# Antibody Fv variants against the chloroplast ATP synthase epsilon chain

The target was the chloroplastic ATP synthase epsilon chain from Gunneridae.

Target sequence: MTLHLCVLTPNRIVWDSEVEEIILSTNSGQIGVLRNHAPIATAVDIGILRIRLKGQWSTMALMGGLARIGNNKIIILVNDAEKSSDIDPQEARQTLETAEANSRKAEGKRKRIEADLALRRARTRVEVINFIS

Starting Fv, numbered sequentially along each chain: VH: EVQLVQSGAEVKKPGASVKVSCKASGYTFTEGVMHWVRQAPGQGLEWIGYIFPVFNIATYRRKFQGRVTMTADTSTSTVYMELSSLRSEDTAVYYCARLILTVDYYVLDYWGQGTLVTVSS VL: DVQVTQSPSSLSASVGDRVTITCRSSQSLYTSYLGNLLSWYLHKPGKAPQLLIYEASNRFSGVPDRFSGSGSGTDFTLTISSLQPEDFATYYCQQGSYSPFTFGQGTKVEIK

Co-folded model of the target and the binder:
Amino acid sequence: MTLHLCVLTPNRIVWDSEVEEIILSTNSGQIGVLRNHAPIATAVDIGILRIRLKGQWSTMALMGGLARIGNNKIIILVNDAEKSSDIDPQEARQTLETAEANSRKAEGKRKRIEADLALRRARTRVEVINFIS
Amino acid sequence: EVQLVQSGAEVKKPGASVKVSCKASGYTFTEGVMHWVRQAPGQGLEWIGYIFPVFNIATYRRKFQGRVTMTADTSTSTVYMELSSLRSEDTAVYYCARLILTVDYYVLDYWGQGTLVTVSS
Amino acid sequence: DVQVTQSPSSLSASVGDRVTITCRSSQSLYTSYLGNLLSWYLHKPGKAPQLLIYEASNRFSGVPDRFSGSGSGTDFTLTISSLQPEDFATYYCQQGSYSPFTFGQGTKVEIK
């Protein structure tokens, strides 16, 4: 009776393994998932996915999506996902600086929404790096 | 019953644009993703990209980057694919196809009937 | 890109015949959660492609049991045990394990 995690984008598999635990950011807060968790269907916020395997935590940036949990299976379908190991720290910090600047000069409703999303994504990528270093 | 109903055939000149619609019914539109696939005459099926309707965010195969735009209207459960700078090799039947979030499978399960786009001078 | 190659490209058959189509992938399609992400479709001109088999061997809802799929890793087979008049069509395999999704070139099954 093991918990299986599958993290997908609509056209690729990002993570596919047995895991001990995950901590998932949802629209209503963080939830921890262990084996035999009750069924859930939930929105997944832009945030960090934490994965415990062999007593060790890994992190992944999730760019929003949907999750379904049941029968010791977790499937997460996200717009995009990046493992901490795939994030270049210098590029992530540069992207955050750019996103902050763009947020300050965004004009109009559409531009402000786009800038806010970019900023939230950039912050999440930097946060994921902090769990590694 | 899941249905994907596409707009009708189009005839276009080289350099023009075409916009194909795909109206979905029979499921929760925001719990799925819509892919687009085309088939040129005498050729196999070629994947173009997808749109994630709940976020109105699309991803395109590199070959189509810069010429294709996908959008979604959640109020009408409709996705659109627009292909610009048309060439004769873009003549094809264009299909929408659904991917739904489930623990049971990861596959394009329901497809639209197809839209023939003909590009000729 | 991961290539999937079908064999044969076409065949002629009579109603009642057993038909076998193969699909070979350039890389293993096995995944630990979702199994072998190889799907089979039936397609007729002017109609939507119809999903027959997903995950190499599972029949999709409403698909007659004369259709079966088998195989793993790189080698896959679709079998139609007793061909019916509505089965004359083109069949495609599709791999879903790697981006971009890729399709076989198709196998046209024609009436003899």

All structures were modelled, and all effects on binding were computed from those models rather than measured.

## Mutant 1

Heavy Leu101 to Glu was paired with light Phe101 to Val. The leucine, in CDR-H3, had rested against target Leu66, Ala67, Ile75 and Leu77, and the phenylalanine against target Asn11.

The mutant was predicted to bind far less tightly than the starting template, which was kept. No reliable pose emerged, but placing a carboxylate on such a hydrophobic patch was a plausible cost.

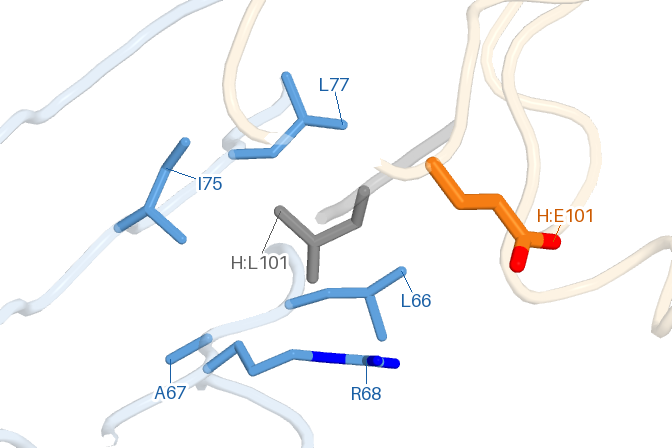
Heavy Leu101 to Glu overlaid on the template pose near target Leu66, Ile75 and Leu77, with the old side chain gray, the new one orange and target residues blue. Each close-up shows one of several predicted models, with close polar atoms joined by dashes; the discussion ignores those that don't recur across predictions.

## Mutant 2

The mutations were heavy Tyr106 to Thr, light Tyr33 to Asn and light Ser99 to Gln. Heavy Tyr106 had touched target Leu8 and hydrogen-bonded to the target backbone at Thr9, Asn11 and Arg12. Light Tyr33 had covered target His4, Cys6, Lys73 and Ile75, while light Ser99 hydrogen-bonded to target Asn11.

What followed was a predicted impairment of binding, so the template stood. The model could not place this mutant with confidence. Losing two aromatic rings may have removed too much contact surface.

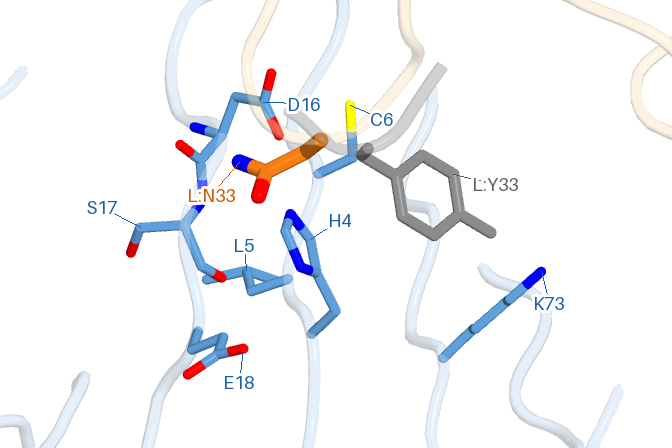
Light Tyr33 to Asn overlaid on the template pose near target His4, Cys6, Asp16 and Lys73.

## Mutant 3

This mutant combined heavy Val33 to Ile, heavy Tyr106 to Lys and light Phe101 to Trp. All three original residues had met the target at or around its Pro10–Asn11 loop.

According to the model, the combination likely diminished binding, and it was dropped. The pose was uncertain, leaving no contacts to explain the result, though larger side chains might have crowded the loop.

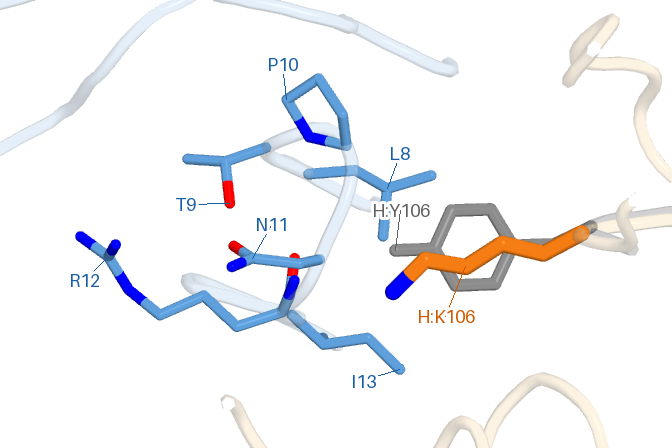
Heavy Tyr106 to Lys beside target Leu8 through Ile13.

## Mutant 4

Heavy Phe55 to Ser removed a CDR-H2 ring that had lain over target Gly64 and Gly65.

Taken alone, this mutation was predicted to tighten binding, and the mutant became the template. The serine made no lasting target contact, but the backbone of heavy Ile57 gained a hydrogen bond to target Asn79. Removing the ring probably let CDR-H2 settle more favorably.

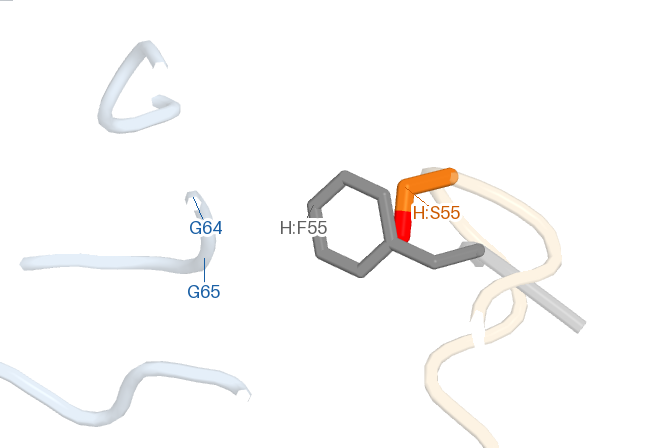
Heavy Phe55 to Ser beside target Gly64 and Gly65.

## Mutant 5

Heavy Thr59 to Ser came with heavy Leu99 to Phe. The threonine had hydrogen-bonded to target Asn79, and the leucine had only grazed target Pro10 and Leu77.

The computed consequence was weaker binding, and neither mutation was kept. The serine preserved the hydrogen bond and the phenylalanine met target Leu77, but heavy Val103 lost contact with target Arg68. The larger ring may have displaced CDR-H3, although it was not tested separately.

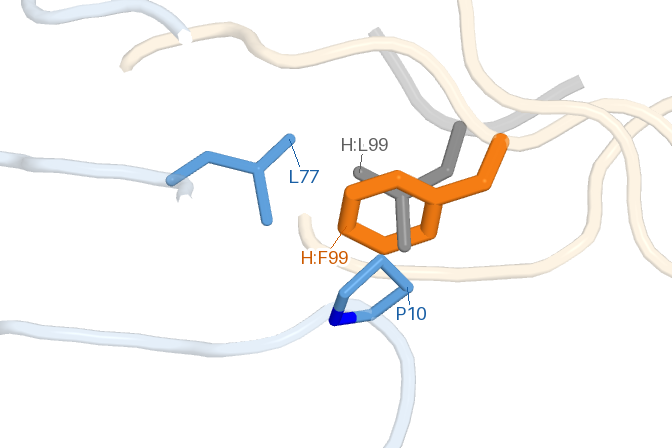
Heavy Leu99 to Phe with target Pro10 and Leu77.

## Mutant 6

The heavy chain received Val33 to Lys, Phe52 to Tyr and Tyr106 to Gly. The valine had touched target Pro10 and Leu77, as had the phenylalanine, which also reached target Gly65, Val78 and Asn79. The original tyrosine had hydrogen-bonded along the target backbone from Thr9 to Arg12.

By the model's account, binding likely fell sharply, and the template was retained. No dependable pose was found. A lysine facing nonpolar residues and a flexible glycine in CDR-H3 were both possible causes.

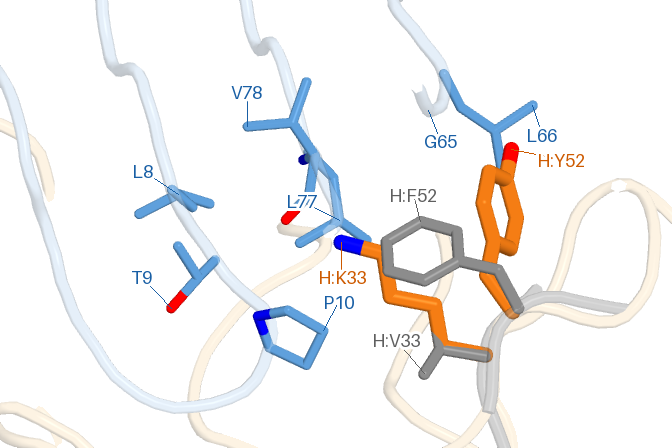
Heavy Phe52 to Tyr and Val33 to Lys overlaid on the template pose near target Pro10, Gly65 and Leu77.

## Mutant 7

Heavy Ile57 to Thr was combined with light Ser97 to Leu and light Ser99 to Ala. The isoleucine had contacted target Asn79 and Leu117. Light Ser97 had brushed target Ile13, and light Ser99 had hydrogen-bonded to target Asn11 and touched Arg12.

Taken together, these mutations were predicted to give far tighter binding, and all three entered the template. Heavy Thr57 hydrogen-bonded to target Asn79, light Leu97 packed against target Ile13, and light Tyr98 gained contact with target Arg12. Light Ala99 sat against target Pro10, their backbones joined by a hydrogen bond. The gain may have come from matching polar with polar and nonpolar with nonpolar, but no single mutation could be credited.

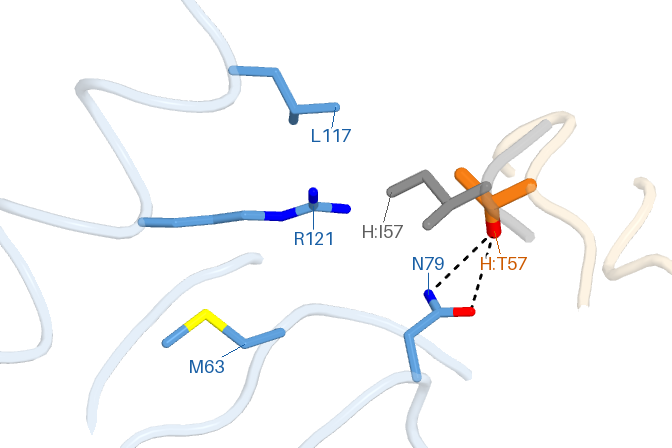
Heavy Ile57 to Thr among target Met63, Asn79, Leu117 and Arg121.

## Mutant 8

Heavy Phe52 to Ser replaced a CDR-H2 ring that had spanned target Gly65, Leu66, Leu77, Val78 and Asn79.

A large predicted impairment followed, so the phenylalanine stayed. The serine had no stable partner, and heavy Leu101 lost its packing against target Ala67, Arg68 and Ile75. A new hydrogen bond from heavy Ser55 to target Asn79 did not compensate. The ring seemed both to cover hydrophobic surface and to help keep CDR-H3 seated.

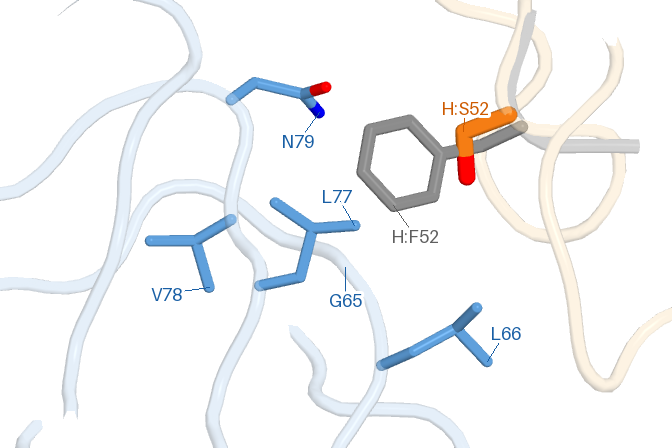
Heavy Phe52 to Ser with target Gly65, Leu66 and Leu77 through Asn79.

## Mutant 9

Heavy Val103 to Glu was paired with light Ala99 to Phe. The valine had nestled against target Arg68, Ile69, Gly70 and Lys73, and the alanine against target Pro10.

The model indicated that binding was likely much diminished, and the pair was discarded. The glutamate only skimmed target Arg68 and Ile69, forming no salt bridge. The phenylalanine kept the backbone hydrogen bond and touched target Thr9, Pro10 and Leu77. Lost valine packing, crowding at the target loop, or both could have been responsible.

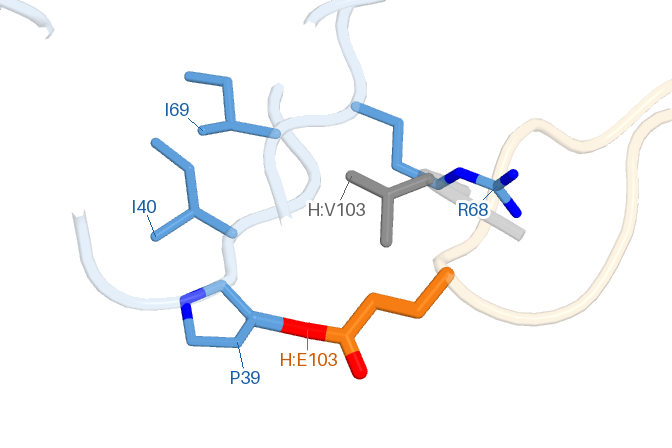
Heavy Val103 to Glu near target Pro39, Ile40, Arg68 and Ile69, with the template overlaid on the mutant's pose.

## Mutant 10

The mutations were heavy Gly32 to Asn and heavy Tyr106 to Leu. The glycine had scarcely reached target Leu66. In this template the tyrosine lay against target Leu8 and Leu77, without its earlier hydrogen bonds.

The mutant was expected to bind more tightly than the template and replaced it. Both new side chains made only marginal contact, and heavy Leu101 lost touch with target Ala67. However, backbone hydrogen bonds appeared from heavy Glu31 to target Arg68 and from heavy Val103 to target Lys73. The benefit was probably indirect, through repositioning of the heavy loops.

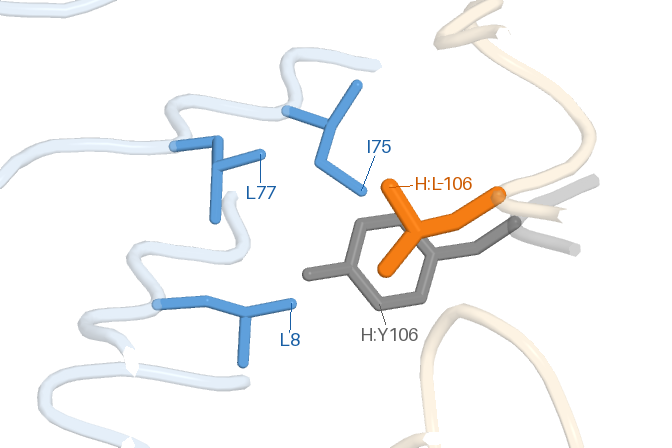
Heavy Tyr106 to Leu with target Leu8, Ile75 and Leu77.

## Mutant 11

This mutant carried heavy Leu101 to Ile, light Tyr33 to Phe and light Ala99 to Leu. Heavy Leu101 had contacted target Leu66, Arg68 and Ile75, and light Ala99 target Pro10. Light Tyr33 had covered target His4, Cys6 and Lys73 through Ile75, with a backbone hydrogen bond to target Asp16.

The modelled result was impaired binding, leaving the template unchanged. Heavy Ile101 traded target Leu66 for Leu77, light Phe33 lost the bond to target Asp16, and light Leu99 gained no partners. Heavy Phe52 also lost target Val78, and light Leu34 lost target Ile75. Altered branching or added bulk may have disturbed a close fit.

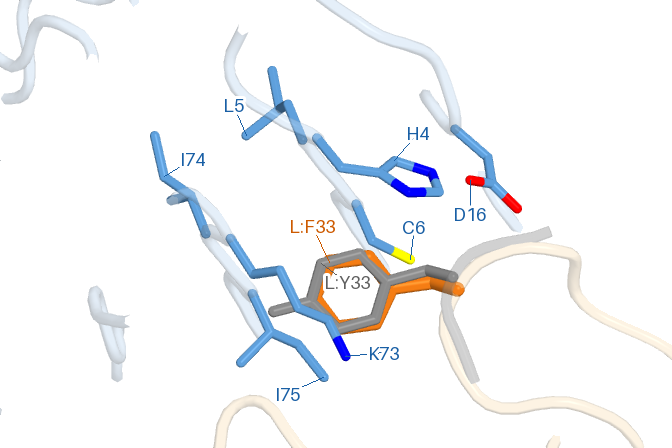
Light Tyr33 to Phe with target His4, Cys6, Asp16 and Ile75.

## Mutant 12

Light Tyr30 to Trp changed a CDR-L1 residue that had made only glancing contact with target Ile13.

From what the model said, the mutation likely had little effect on binding, and it was not adopted. The tryptophan touched the same residue just as faintly, suggesting that this position was too peripheral for a larger ring to matter.

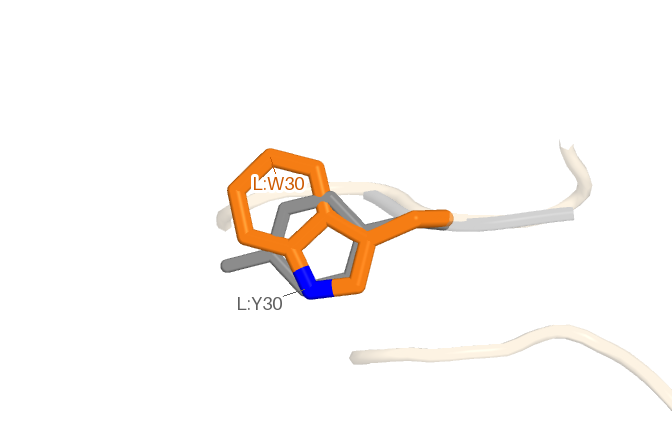
Light Tyr30 to Trp, with no target residue near enough to be drawn.

## Mutant 13

Light Tyr33 to Phe was made by itself, removing the hydroxyl from the ring that covered target His4, Cys6 and Lys73 through Ile75.

This mutant was predicted to bind about as tightly as the template, which was kept. The phenylalanine preserved that packing and the backbone bond to target Asp16, and also reached target Leu5. Light Ser32 gained hydrogen bonds to target His4 and Asp16. The hydroxyl appeared dispensable, so the loss in mutant 11 probably involved one or both of its other mutations.

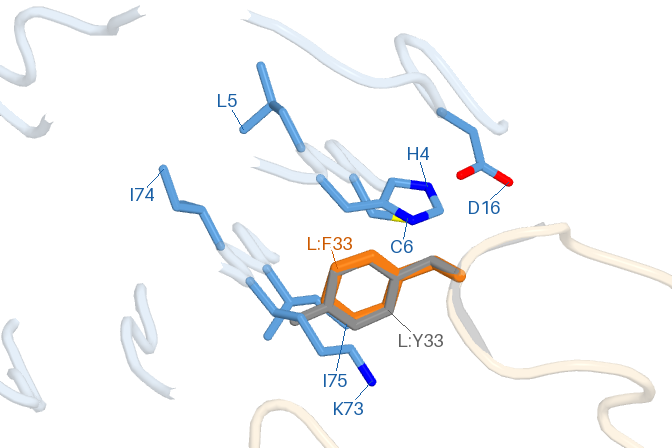
Light Tyr33 to Phe beside target His4 through Cys6, Asp16 and Lys73 through Ile75.

## Mutant 14

Heavy Tyr50 to Trp was joined by heavy Asp104 to Ser and light Leu34 to Asp. The tyrosine had touched target Pro10, heavy Asp104 had formed a salt bridge with target Lys73, and the leucine had met target Ile75.

What followed was a severe drop in predicted binding, and the template stood. The pose shifted. The tryptophan added contact with target Leu77 and a hydrogen bond to Asn79, and light Asp34 formed a salt bridge with target Arg68. The original bridge disappeared, however, as did packing on target Ile75 from light position 34 and heavy Leu101. The new polar contacts apparently could not repay those losses.

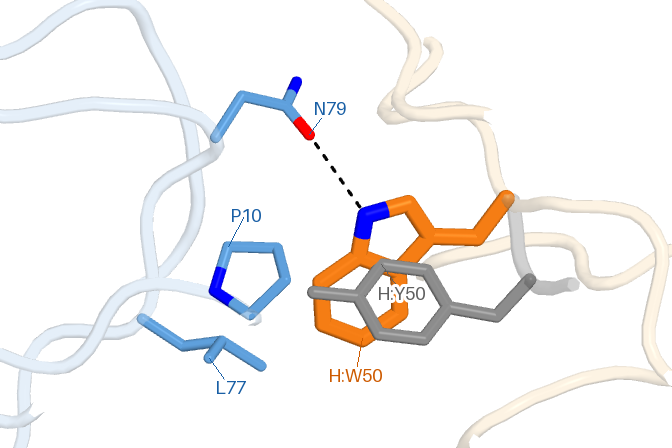
Heavy Tyr50 to Trp with target Pro10, Leu77 and Asn79.

## Mutant 15

The mutations were heavy Asn32 to Leu, heavy Leu101 to Val and light Phe101 to Pro. The asparagine had grazed target Leu66 and Arg68, while heavy Leu101 had packed against both and Ile75. The phenylalanine had rested on target Pro10.

In the model, this set likely weakened binding greatly, and it was not kept. Heavy Leu32 remained marginal, heavy Val101 fell short of target Leu66, and light Pro101 held no lasting contact. Heavy Val103 also lost its backbone bond to target Lys73. Thinner packing at two sites was a plausible explanation.

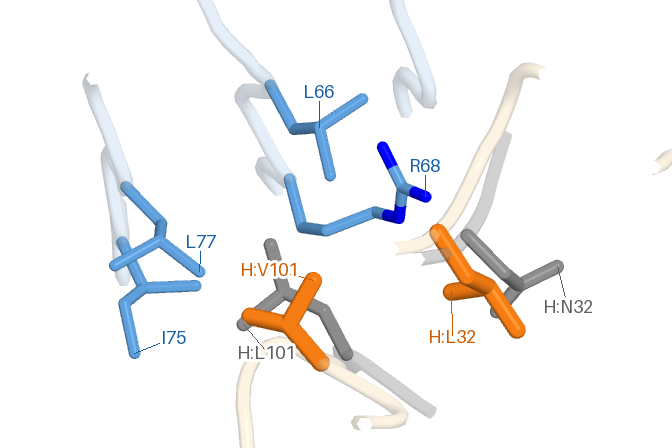
Heavy Leu101 to Val and Asn32 to Leu with target Leu66, Arg68, Ile75 and Leu77.

## The best design and what the predictions favor

Mutant 10 ranked highest, with predicted binding far better than that of the start and a confidently modelled interface. It carried heavy Gly32 to Asn, Phe55 to Ser, Ile57 to Thr and Tyr106 to Leu, plus light Ser97 to Leu and Ser99 to Ala.

Final Fv: VH: EVQLVQSGAEVKKPGASVKVSCKASGYTFTENVMHWVRQAPGQGLEWIGYIFPVSNTATYRRKFQGRVTMTADTSTSTVYMELSSLRSEDTAVYYCARLILTVDYLVLDYWGQGTLVTVSS VL: DVQVTQSPSSLSASVGDRVTITCRSSQSLYTSYLGNLLSWYLHKPGKAPQLLIYEASNRFSGVPDRFSGSGSGTDFTLTISSLQPEDFATYYCQQGLYAPFTFGQGTKVEIK

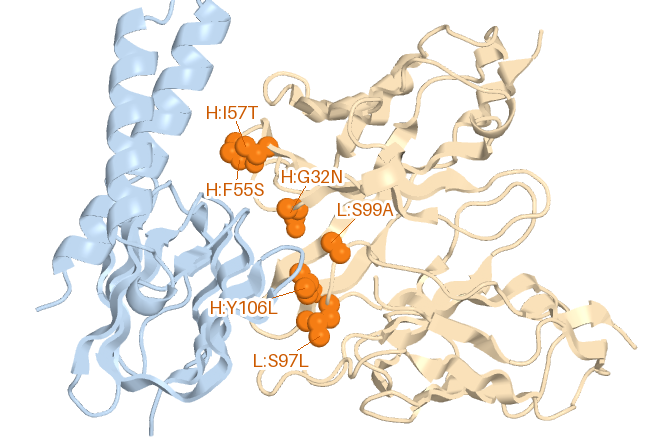
The whole final complex, with the target pale blue, the binder pale orange and side chains that differ from the start as orange spheres.

The predictions favored hydrophobic cover over the target's strands. This meant phenylalanine at heavy 52 against target Leu66 and Leu77, leucine at heavy 101 and light 34 against target Ile75, and valine at heavy 103 beside target Arg68. Either tyrosine or phenylalanine suited light 33, over target His4 and Cys6.

Around target Pro10, the preferred design had aromatic rings at heavy 50 and light 101 and a small alanine at light 99, with light Leu97 on nearby target Ile13. Its polar links included heavy Thr57 to target Asn79, heavy Asp104 to target Lys73, and backbone hydrogen bonds to target Pro10, Asp16, Arg68 and Lys73.

Single mutations argued for keeping the ring at heavy 52 and choosing serine over phenylalanine at heavy 55. With less certainty, because the mutations came in groups, the predictions disfavored charge at heavy 33, 101 and 103 or light 34, beta-branching at heavy 101, and added bulk at position 99 of either chain. Extra contacts did not help when they came at the expense of established packing.